Side-chain preferences of a minibinder against a bacterial virulence protein

The binder covers a largely nonpolar surface of a bacterial virulence protein, formed by helices and neighbouring loops and bordered by several basic side chains. All structures and binding effects described here are computational predictions, with no experimental measurement behind them.

Target sequence: MKRSIITMSESGNIIMPDNVTDIWMSEQELGDLFGVIAPTFRASIRAIYKSGALKEYEVQKYIRLENGYHANVFSLTMIVALAFRINSFGAEQMRNAILKRMYLRKEKTTFFFSLGSNGTKASNYQA

The starting binder is an 89-residue helical protein: DKDVELFKKFLRRYVDERKKGKATPLIDKIIEVVFEEMPKRVSEKKLEKAIKEELKEAKDEESKKIYKEVLKLFKKVAKRRRKAKKKNQ

Predicted structure:
């Protein structure tokens, strides 16, 4: 399975992948990101499912990792939910990164710029 | 309050993305998750007040329209939370 993860640099900055729909993180990777042990976020995950805020089949998968072990992996929306339930430095940095990332999701401006038409849209938009 | 200010920043960002036509299904899901989880950090009454304050301060009709939709969504999520709580009792 092709997947990306969110990490933290040594300086404490969140490194967010370009394609956020490919983000799927294991419990180990979540623990590294948030700086908390698995029981802490597992309790939060159970509470999120019980509330009906997210549906398990949409945000959780069981996959074989590159190291040959099997693990549950969680999508960005679950990671966002956890970031708002966990009180840690990593969770605070993650909340701020989510705020910034919502800004960069669209590709429309880059597409127009790359074609350089004089007041006319790119070749895809033939007048 | 740090949490209330964070919530207001998410609201302003969401409204800005909606106005620019950059809102996506993912962004809509993110704001709904924020509405579900923020009441665990700050009272629901304070959060609703924050939305109403942002609505009151909006200068243009498009922003006002979106904040009204946001308030409606916040109340919808709150109702879902109360229904889920009853089911678990």
């Amino acid at each position: 399975m092709k997947r990306s993860i969110i990490t933290m640099s040594e300086s404490g900055n969140i490194i967010m992948p370009d394609n956020v729909t490919d983000i799927w993180m294991s419990e180990q990777e979540l623990g590294d990101l948030f700086g908390v042990i698995a029981p802490t976020f597992r309790a939060s995950i159970r509470a999120i499912y019980k509330s009906g805020a997210l549906k398990e089949y949409e945000v959780q998968k069981y996959i074989r990792l590159e190291n040959g072990y099997h693990a549950n992996v969680f999508s960005l929306t679950m990671i966002v939910a956890l970031a708002f339930r966990i009180n840690s430095f990593g969770a605070e940095q993650m909340r701020n990164a989510i705020l910034k990332r919502m800004y960069l999701r669209k590709e429309k401006t880059t597409f127009f710029f790359s074609l350089g038409s004089n007041g006319t849209k790119a070749s895809n938009y033939q007048a | 309050d740090k949490d209330v200010e964070l919530f207001k920043k998410f609201l302003r960002r969401y409204v800005d993305e909606r106005k620019k036509g950059k809102a996506t299904p993912l962004i809509d899901k993110i704001i709904e998750v924020v509405f579900e989880e923020m009441p665990k950090r700050v009272s629901e009454k304070k959060l609703e007040k924050a939305i109403k304050e942002e609505l009151k301060e909006a200068k243009d009709e498009e922003s006002k329209k979106i904040y009204k939709e946001v308030l409606k969504l916040f109340k919808k999520v709150a109702k879902r939370r109360r229904k889920a709580k009853k089911k678990n009792q």

Its first and second helices supply most of the contacts, and the end of its fourth helix reaches target K50. Each design is made from, and compared with, the incumbent, meaning the best design up to that point. Substitutions are always in the binder.

The first design makes V34->W in helix 2, where the valine rests against target F84. The modelled interaction gets much weaker. No reliable bound arrangement emerges, and the likely reason is that an indole ring is too large for the space valine occupies.

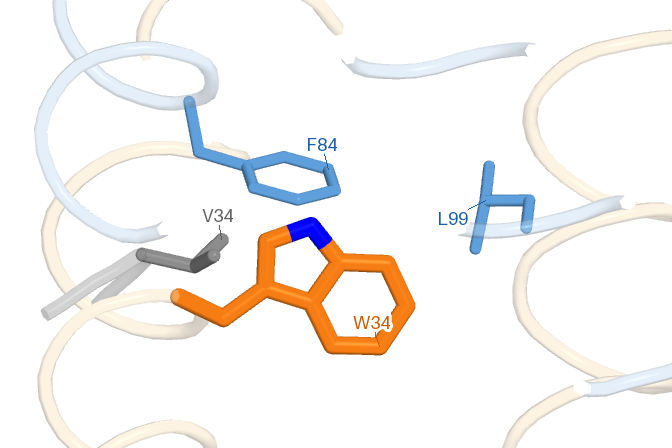
V34->W beside target F84 and L99, with the old side chain in gray, the new one in orange and target residues in blue. Here and below, any dashes link polar atoms that lie close in one sampled model; the discussion ignores those that don't recur across predictions.

A84->E replaces a helix 4 alanine that only grazes target S51. It is predicted to be harmless, though without benefit, and is not kept. The glutamate brushes target K50 and S51 but forms no salt bridge, which suggests it is too peripheral to matter.

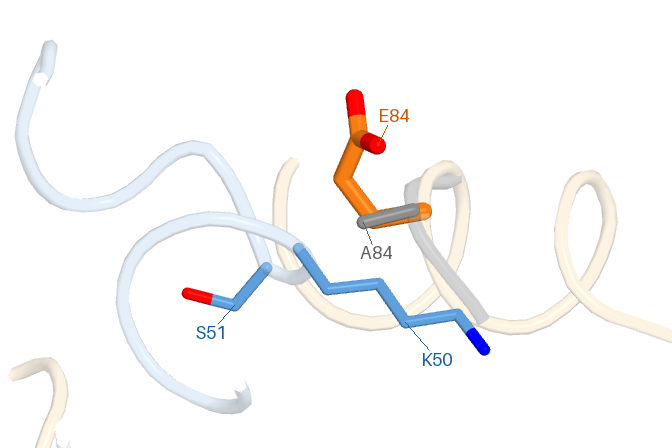
A84->E with target K50 and S51.

In helix 1, R13->F replaces an arginine that lies against target M102 and Y103 and hydrogen-bonds to their backbone. The substitution is predicted to be harmful, and the binder's placement becomes uncertain. Phenylalanine offers packing surface but cannot donate those hydrogen bonds, which may account for the loss.

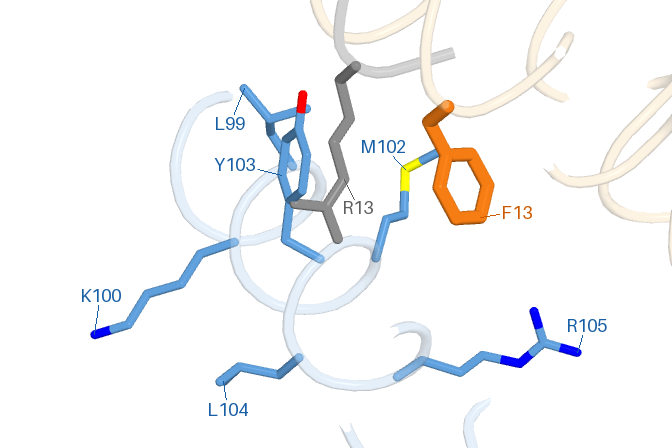
R13->F with target L99, M102, Y103 and their neighbours.

V33->F changes the helix 2 valine that sits on target V80 and A81. The modelled interaction weakens sharply, leaving no dependable picture of the complex. Valine and alanine let helices approach closely, so a phenyl ring probably wedges them apart.

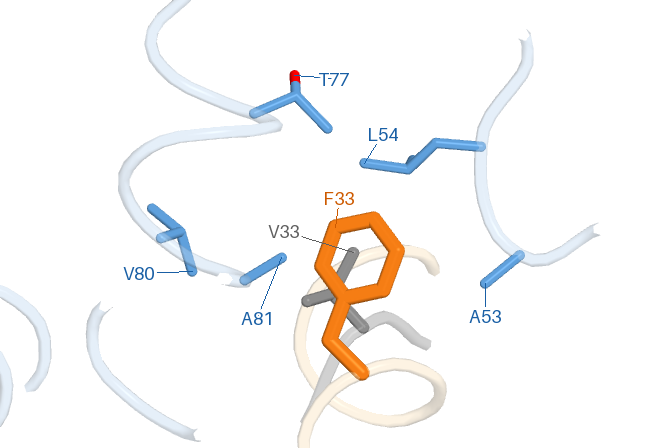
V33->F among target A53, L54, T77, V80 and A81.

K20->M alters a helix 1 lysine with no persistent contact to the target. The modelled interaction is essentially unchanged, and the starting binder remains the incumbent. Methionine finds no lasting partner either, consistent with a position outside the interface.

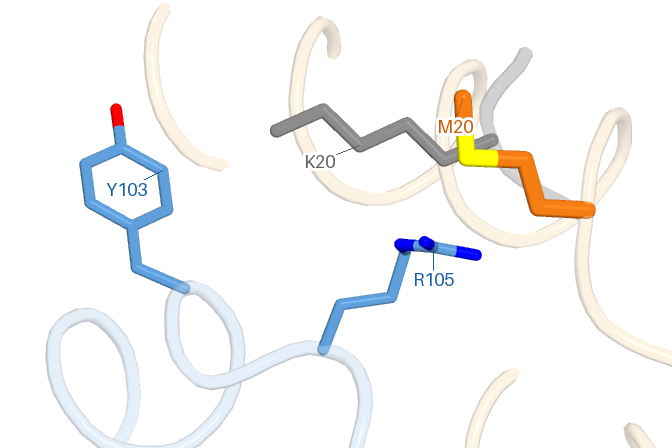
K20->M with target Y103 and R105.

The next design combines L6->M in helix 1 with K40->N in helix 2. The leucine contacts target F84 and R95, while the lysine lies against target R85, bringing like charges together. The modelled interaction gets stronger, and this design becomes the incumbent. Binder M6 only skims target R95, and binder N40 only skims target R85, so added packing is an unlikely cause. Relief of charge repulsion is plausible, but neither substitution is tested alone.

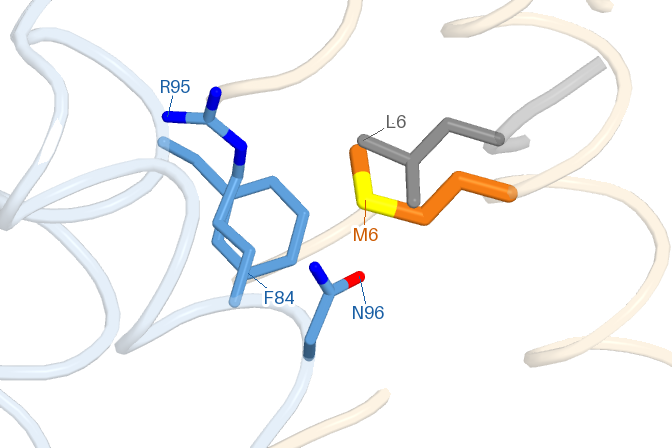
L6->M with target F84, R95 and N96.

R13->M replaces the helix 1 arginine, which in this incumbent leans on target L99 and Y103. It is predicted to be very harmful, and no well-defined complex results. Neither a flexible nonpolar chain nor an aromatic ring stands in for arginine, suggesting that its charged, hydrogen-bonding tip matters, even though the incumbent shows only packing here.

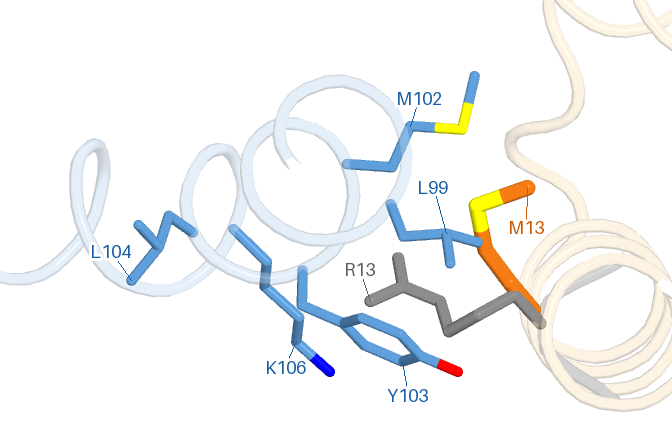
R13->M with target L99, M102, Y103, L104 and K106.

E37->L and R41->W come together in helix 2. The glutamate touches target A81 and forms a salt bridge with target R85; the arginine hydrogen-bonds to target N87 while sitting near the like charge of target R95. The modelled interaction gets far weaker, and the binder cannot be placed with confidence. Losing both polar links is a likely cause, as is the bulk of tryptophan, but the effects cannot be separated.

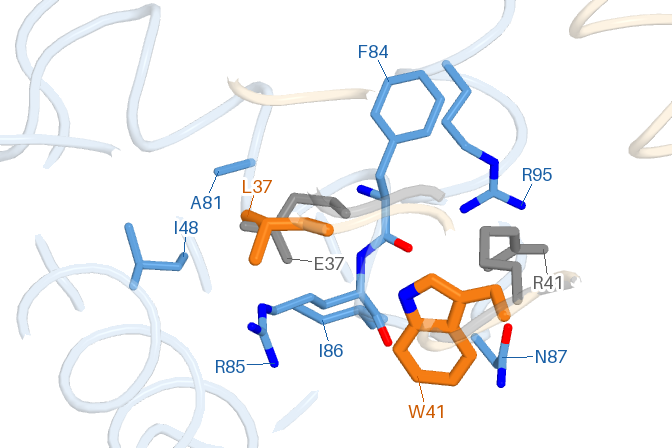
E37->L and R41->W, laid onto the incumbent's pose, with target A81, F84, R85, N87 and R95.

Another pair is K20->R, at the helix 1 site with no regular partner, and M38->R, at a helix 2 methionine touching target F84. Together they are predicted to be strongly harmful, with no trustworthy binding geometry. Putting a charge in the nonpolar packing around target F84 is the more likely problem, since position 20 tolerates methionine, but this pairing does not prove it.

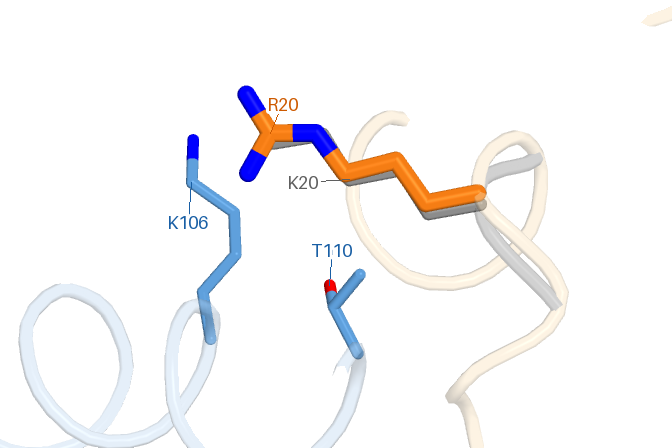
K20->R, laid onto the incumbent's pose, with target K106 and T110.

F10->I changes a helix 1 phenylalanine that contacts target F84, I98, L99 and M102. The substitution is predicted to be helpful and is carried forward. Isoleucine keeps target F84 and L99 and gives up the others, so the contacts alone do not explain the gain. A smaller nonpolar side chain may let the helix settle more comfortably.

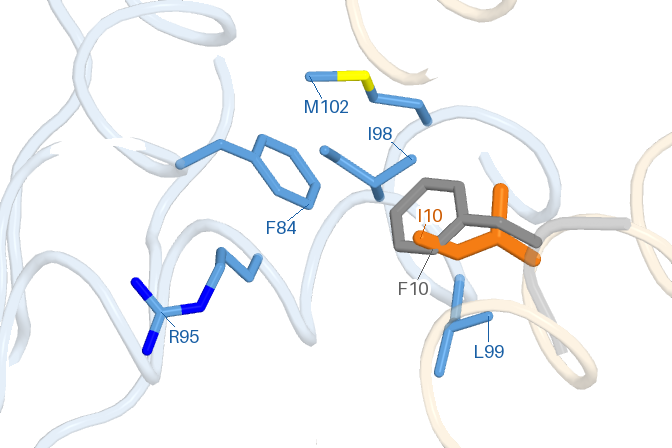
F10->I among target F84, R95, I98, L99 and M102.

Further along helix 1, E17->V replaces a glutamate lying against target Y103. The modelled interaction gets much stronger, making this the new incumbent. Valine touches the same tyrosine, and the surrounding contacts reorganize: binder R13 now hydrogen-bonds to the backbone of target N96 and I98, while binder Y14 gains contact with target L99 and binder I10 loses it. A nonpolar group probably suits the aromatic ring better than a carboxylate, which is costly to strip of water, and may help the whole helix seat itself.

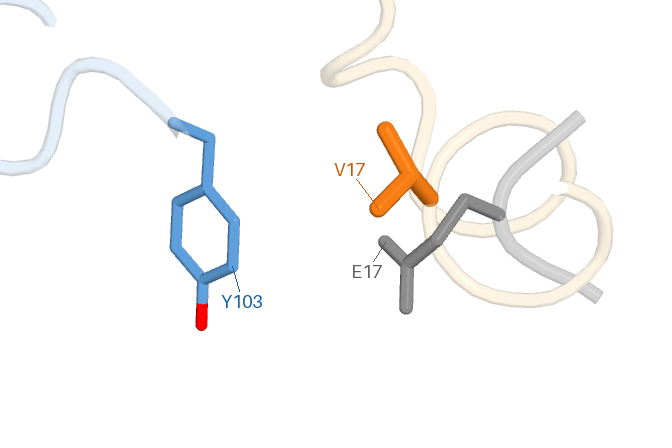
E17->V beside target Y103.

R41->H replaces the helix 2 arginine, which now packs against target F84 and R95 and hydrogen-bonds to target N87. The result is a much weaker modelled interaction. Histidine touches target F84 and bonds to its backbone, but the binder shifts, and despite new contacts elsewhere, binder R13 loses its bonds to target N96 and I98. Arginine's reach to target N87 seems to be worth more than any repulsion from target R95 costs.

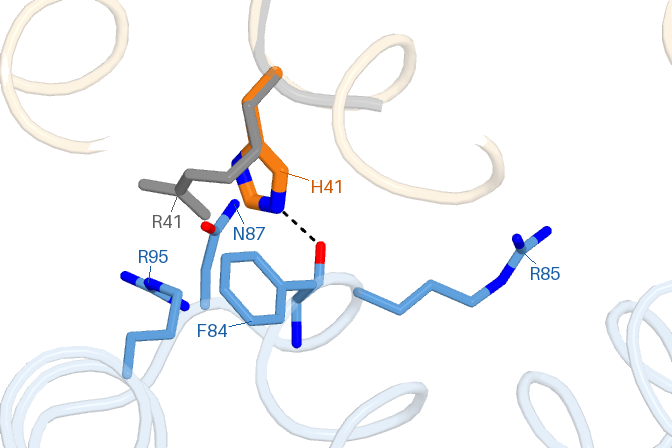
R41->H, with the incumbent laid onto the new pose, near target F84, R85, N87 and R95.

E36->T alters a helix 2 glutamate resting on target A53. This is predicted to be harmful. Threonine keeps that contact, but the binder moves, gaining some contacts while losing those between binder M6 and target F84, binder I10 and target I98, and binder R13 and target N96. The local contact offers no explanation, although threonine's poorer fit in helices could contribute.

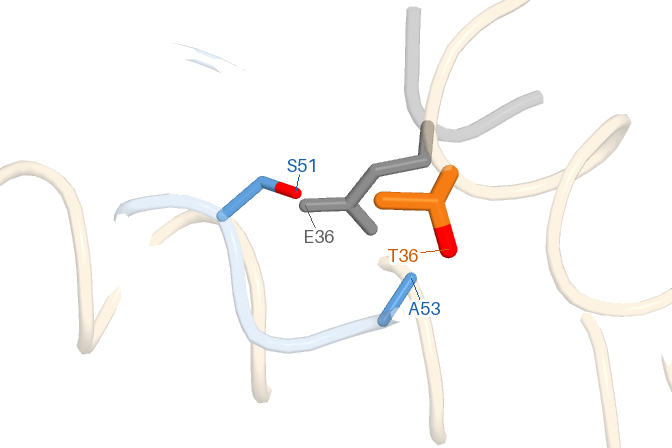
E36->T with target S51 and A53.

N40->S in helix 2 is paired with N88->Y in helix 4. The first asparagine lightly touches target F84 and R85; the second lies against target K50 and hydrogen-bonds to its backbone. The modelled interaction weakens greatly. Serine bonds to the backbone of target F84, while tyrosine touches target K50 without the hydrogen bond. Helix 1 also repacks, and binder R13 loses its backbone bonds. Those lost bonds may explain the result, but neither substitution can be singled out.

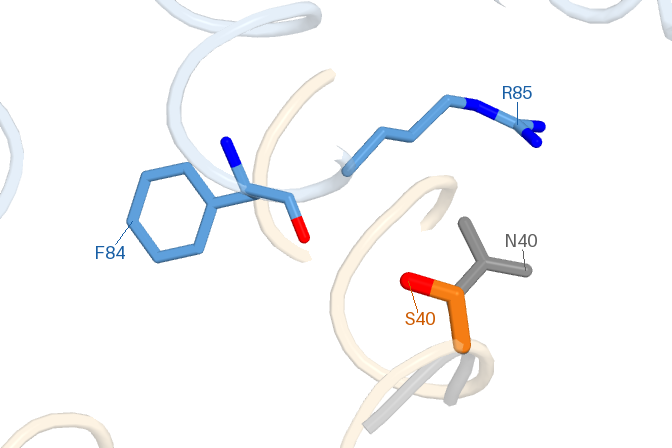
N40->S with target F84 and R85.

N88->D changes only the asparagine that bonds to the backbone of target K50. The modelled interaction gets weaker. Aspartate forms a salt bridge with that lysine, but binder Y14, I27 and I30 all lose contact with target L99. Aspartate cannot donate a side-chain hydrogen bond as asparagine can, and an ion pair at the rim apparently does not repay what is lost.

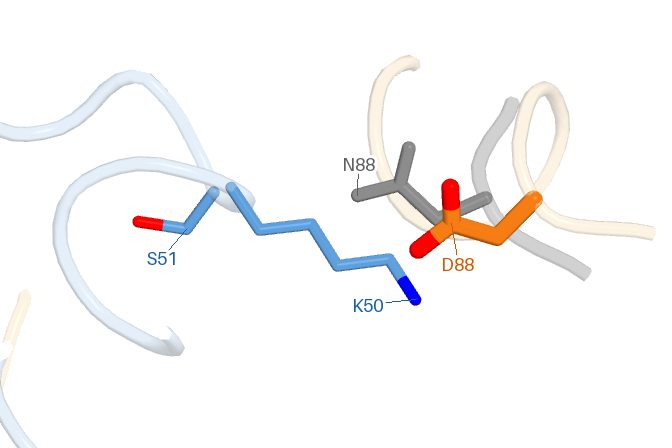
N88->D with target K50 and S51.

V34->D replaces the helix 2 valine, now in contact with target F84 and I98. It is predicted to be severely harmful, and the complex has no convincing arrangement. Burying a carboxylate between nonpolar side chains is probably the cost. Taken with the tryptophan result, this suggests a site that needs both modest size and nonpolar character.

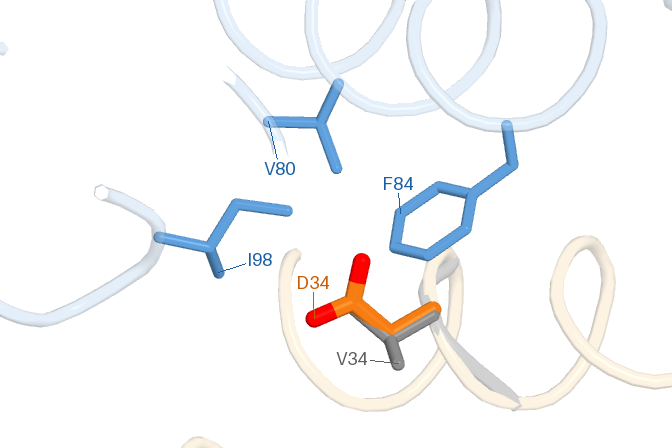
V34->D, laid onto the incumbent's pose, with target V80, F84 and I98.

M6->L and V17->L are made together in helix 1, where the methionine contacts target F84 and R95 and the valine contacts target Y103. The pair is predicted to be harmless but no better, so the incumbent stays. Binder L6 keeps only target R95, while binder L17 reaches target L99 as well as Y103. Both sites appear to accept similar nonpolar residues, although opposing effects could be cancelling.

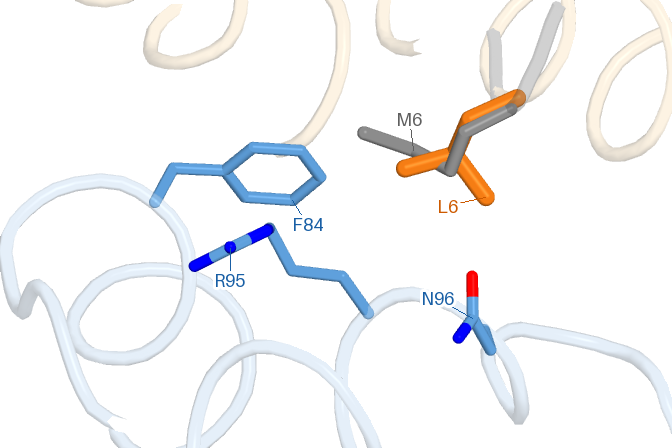
M6->L with target F84, R95 and N96.

E37->D shortens the helix 2 glutamate that lies across target A81 and F84 and forms a salt bridge with target R85. The modelled interaction gets far weaker, with no reliable placement of the binder. Because the charge is unchanged, reach is the likely issue: glutamate's extra methylene may be needed to pack and pair with the arginine at once. Aspartate is also less favourable in a helix.

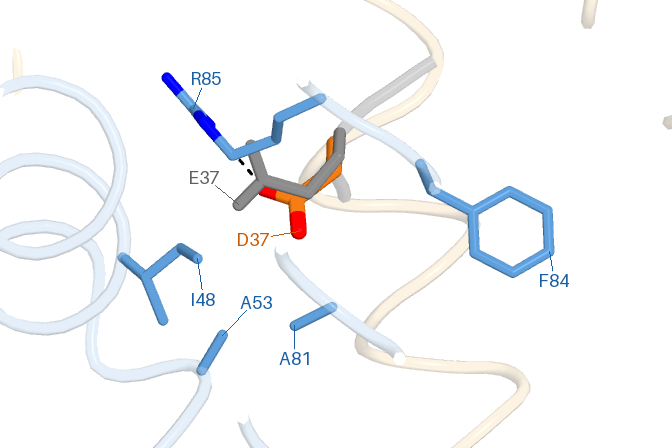
E37->D among target I48, A53, A81, F84 and R85.

The best design overall is the incumbent established with E17->V, which also carries L6->M, F10->I and K40->N. Its modelled interaction is much stronger than that of the starting binder, and its interface is predicted with confidence.

Final sequence: DKDVEMFKKILRRYVDVRKKGKATPLIDKIIEVVFEEMPNRVSEKKLEKAIKEELKEAKDEESKKIYKEVLKLFKKVAKRRRKAKKKNQ

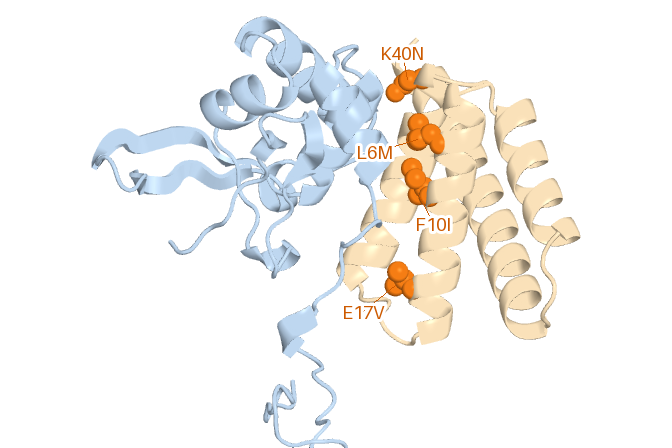
The whole final complex, with the target in pale blue, the binder in pale orange and the side chains that differ from the start as orange spheres.

The predictions favor a binder that covers target V80, A81, F84, I98, L99 and Y103 with moderately sized nonpolar side chains. On binder helix 2, that means valine at 33 and 34 and probably methionine at 38. On helix 1, it means isoleucine over phenylalanine at 10 and valine over glutamate at 17. Methionine suits position 6, and leucines at 6 and 17 together serve about as well.

Around that core, the predictions favor polar residues with the reach and hydrogen-bonding groups to meet particular partners: binder R13 for the backbone of target N96 and I98, binder E37 for target R85, binder R41 for target N87, and binder N88 for the backbone of target K50. Glutamate is preferred to threonine at binder position 36. Asparagine is reasonable at 40, near target R85, though its support comes only from paired substitutions. Binder positions 20 and 84 are indifferent to the single substitutions tried.

The changes to avoid in the binder are aromatic bulk at 33 or 34, charge at 34 and probably 38, nonpolar replacements at 13, and shorter side chains at 37 or 41. Keeping a charge, or even adding a salt bridge, does not preserve predicted binding when the surrounding fit is lost.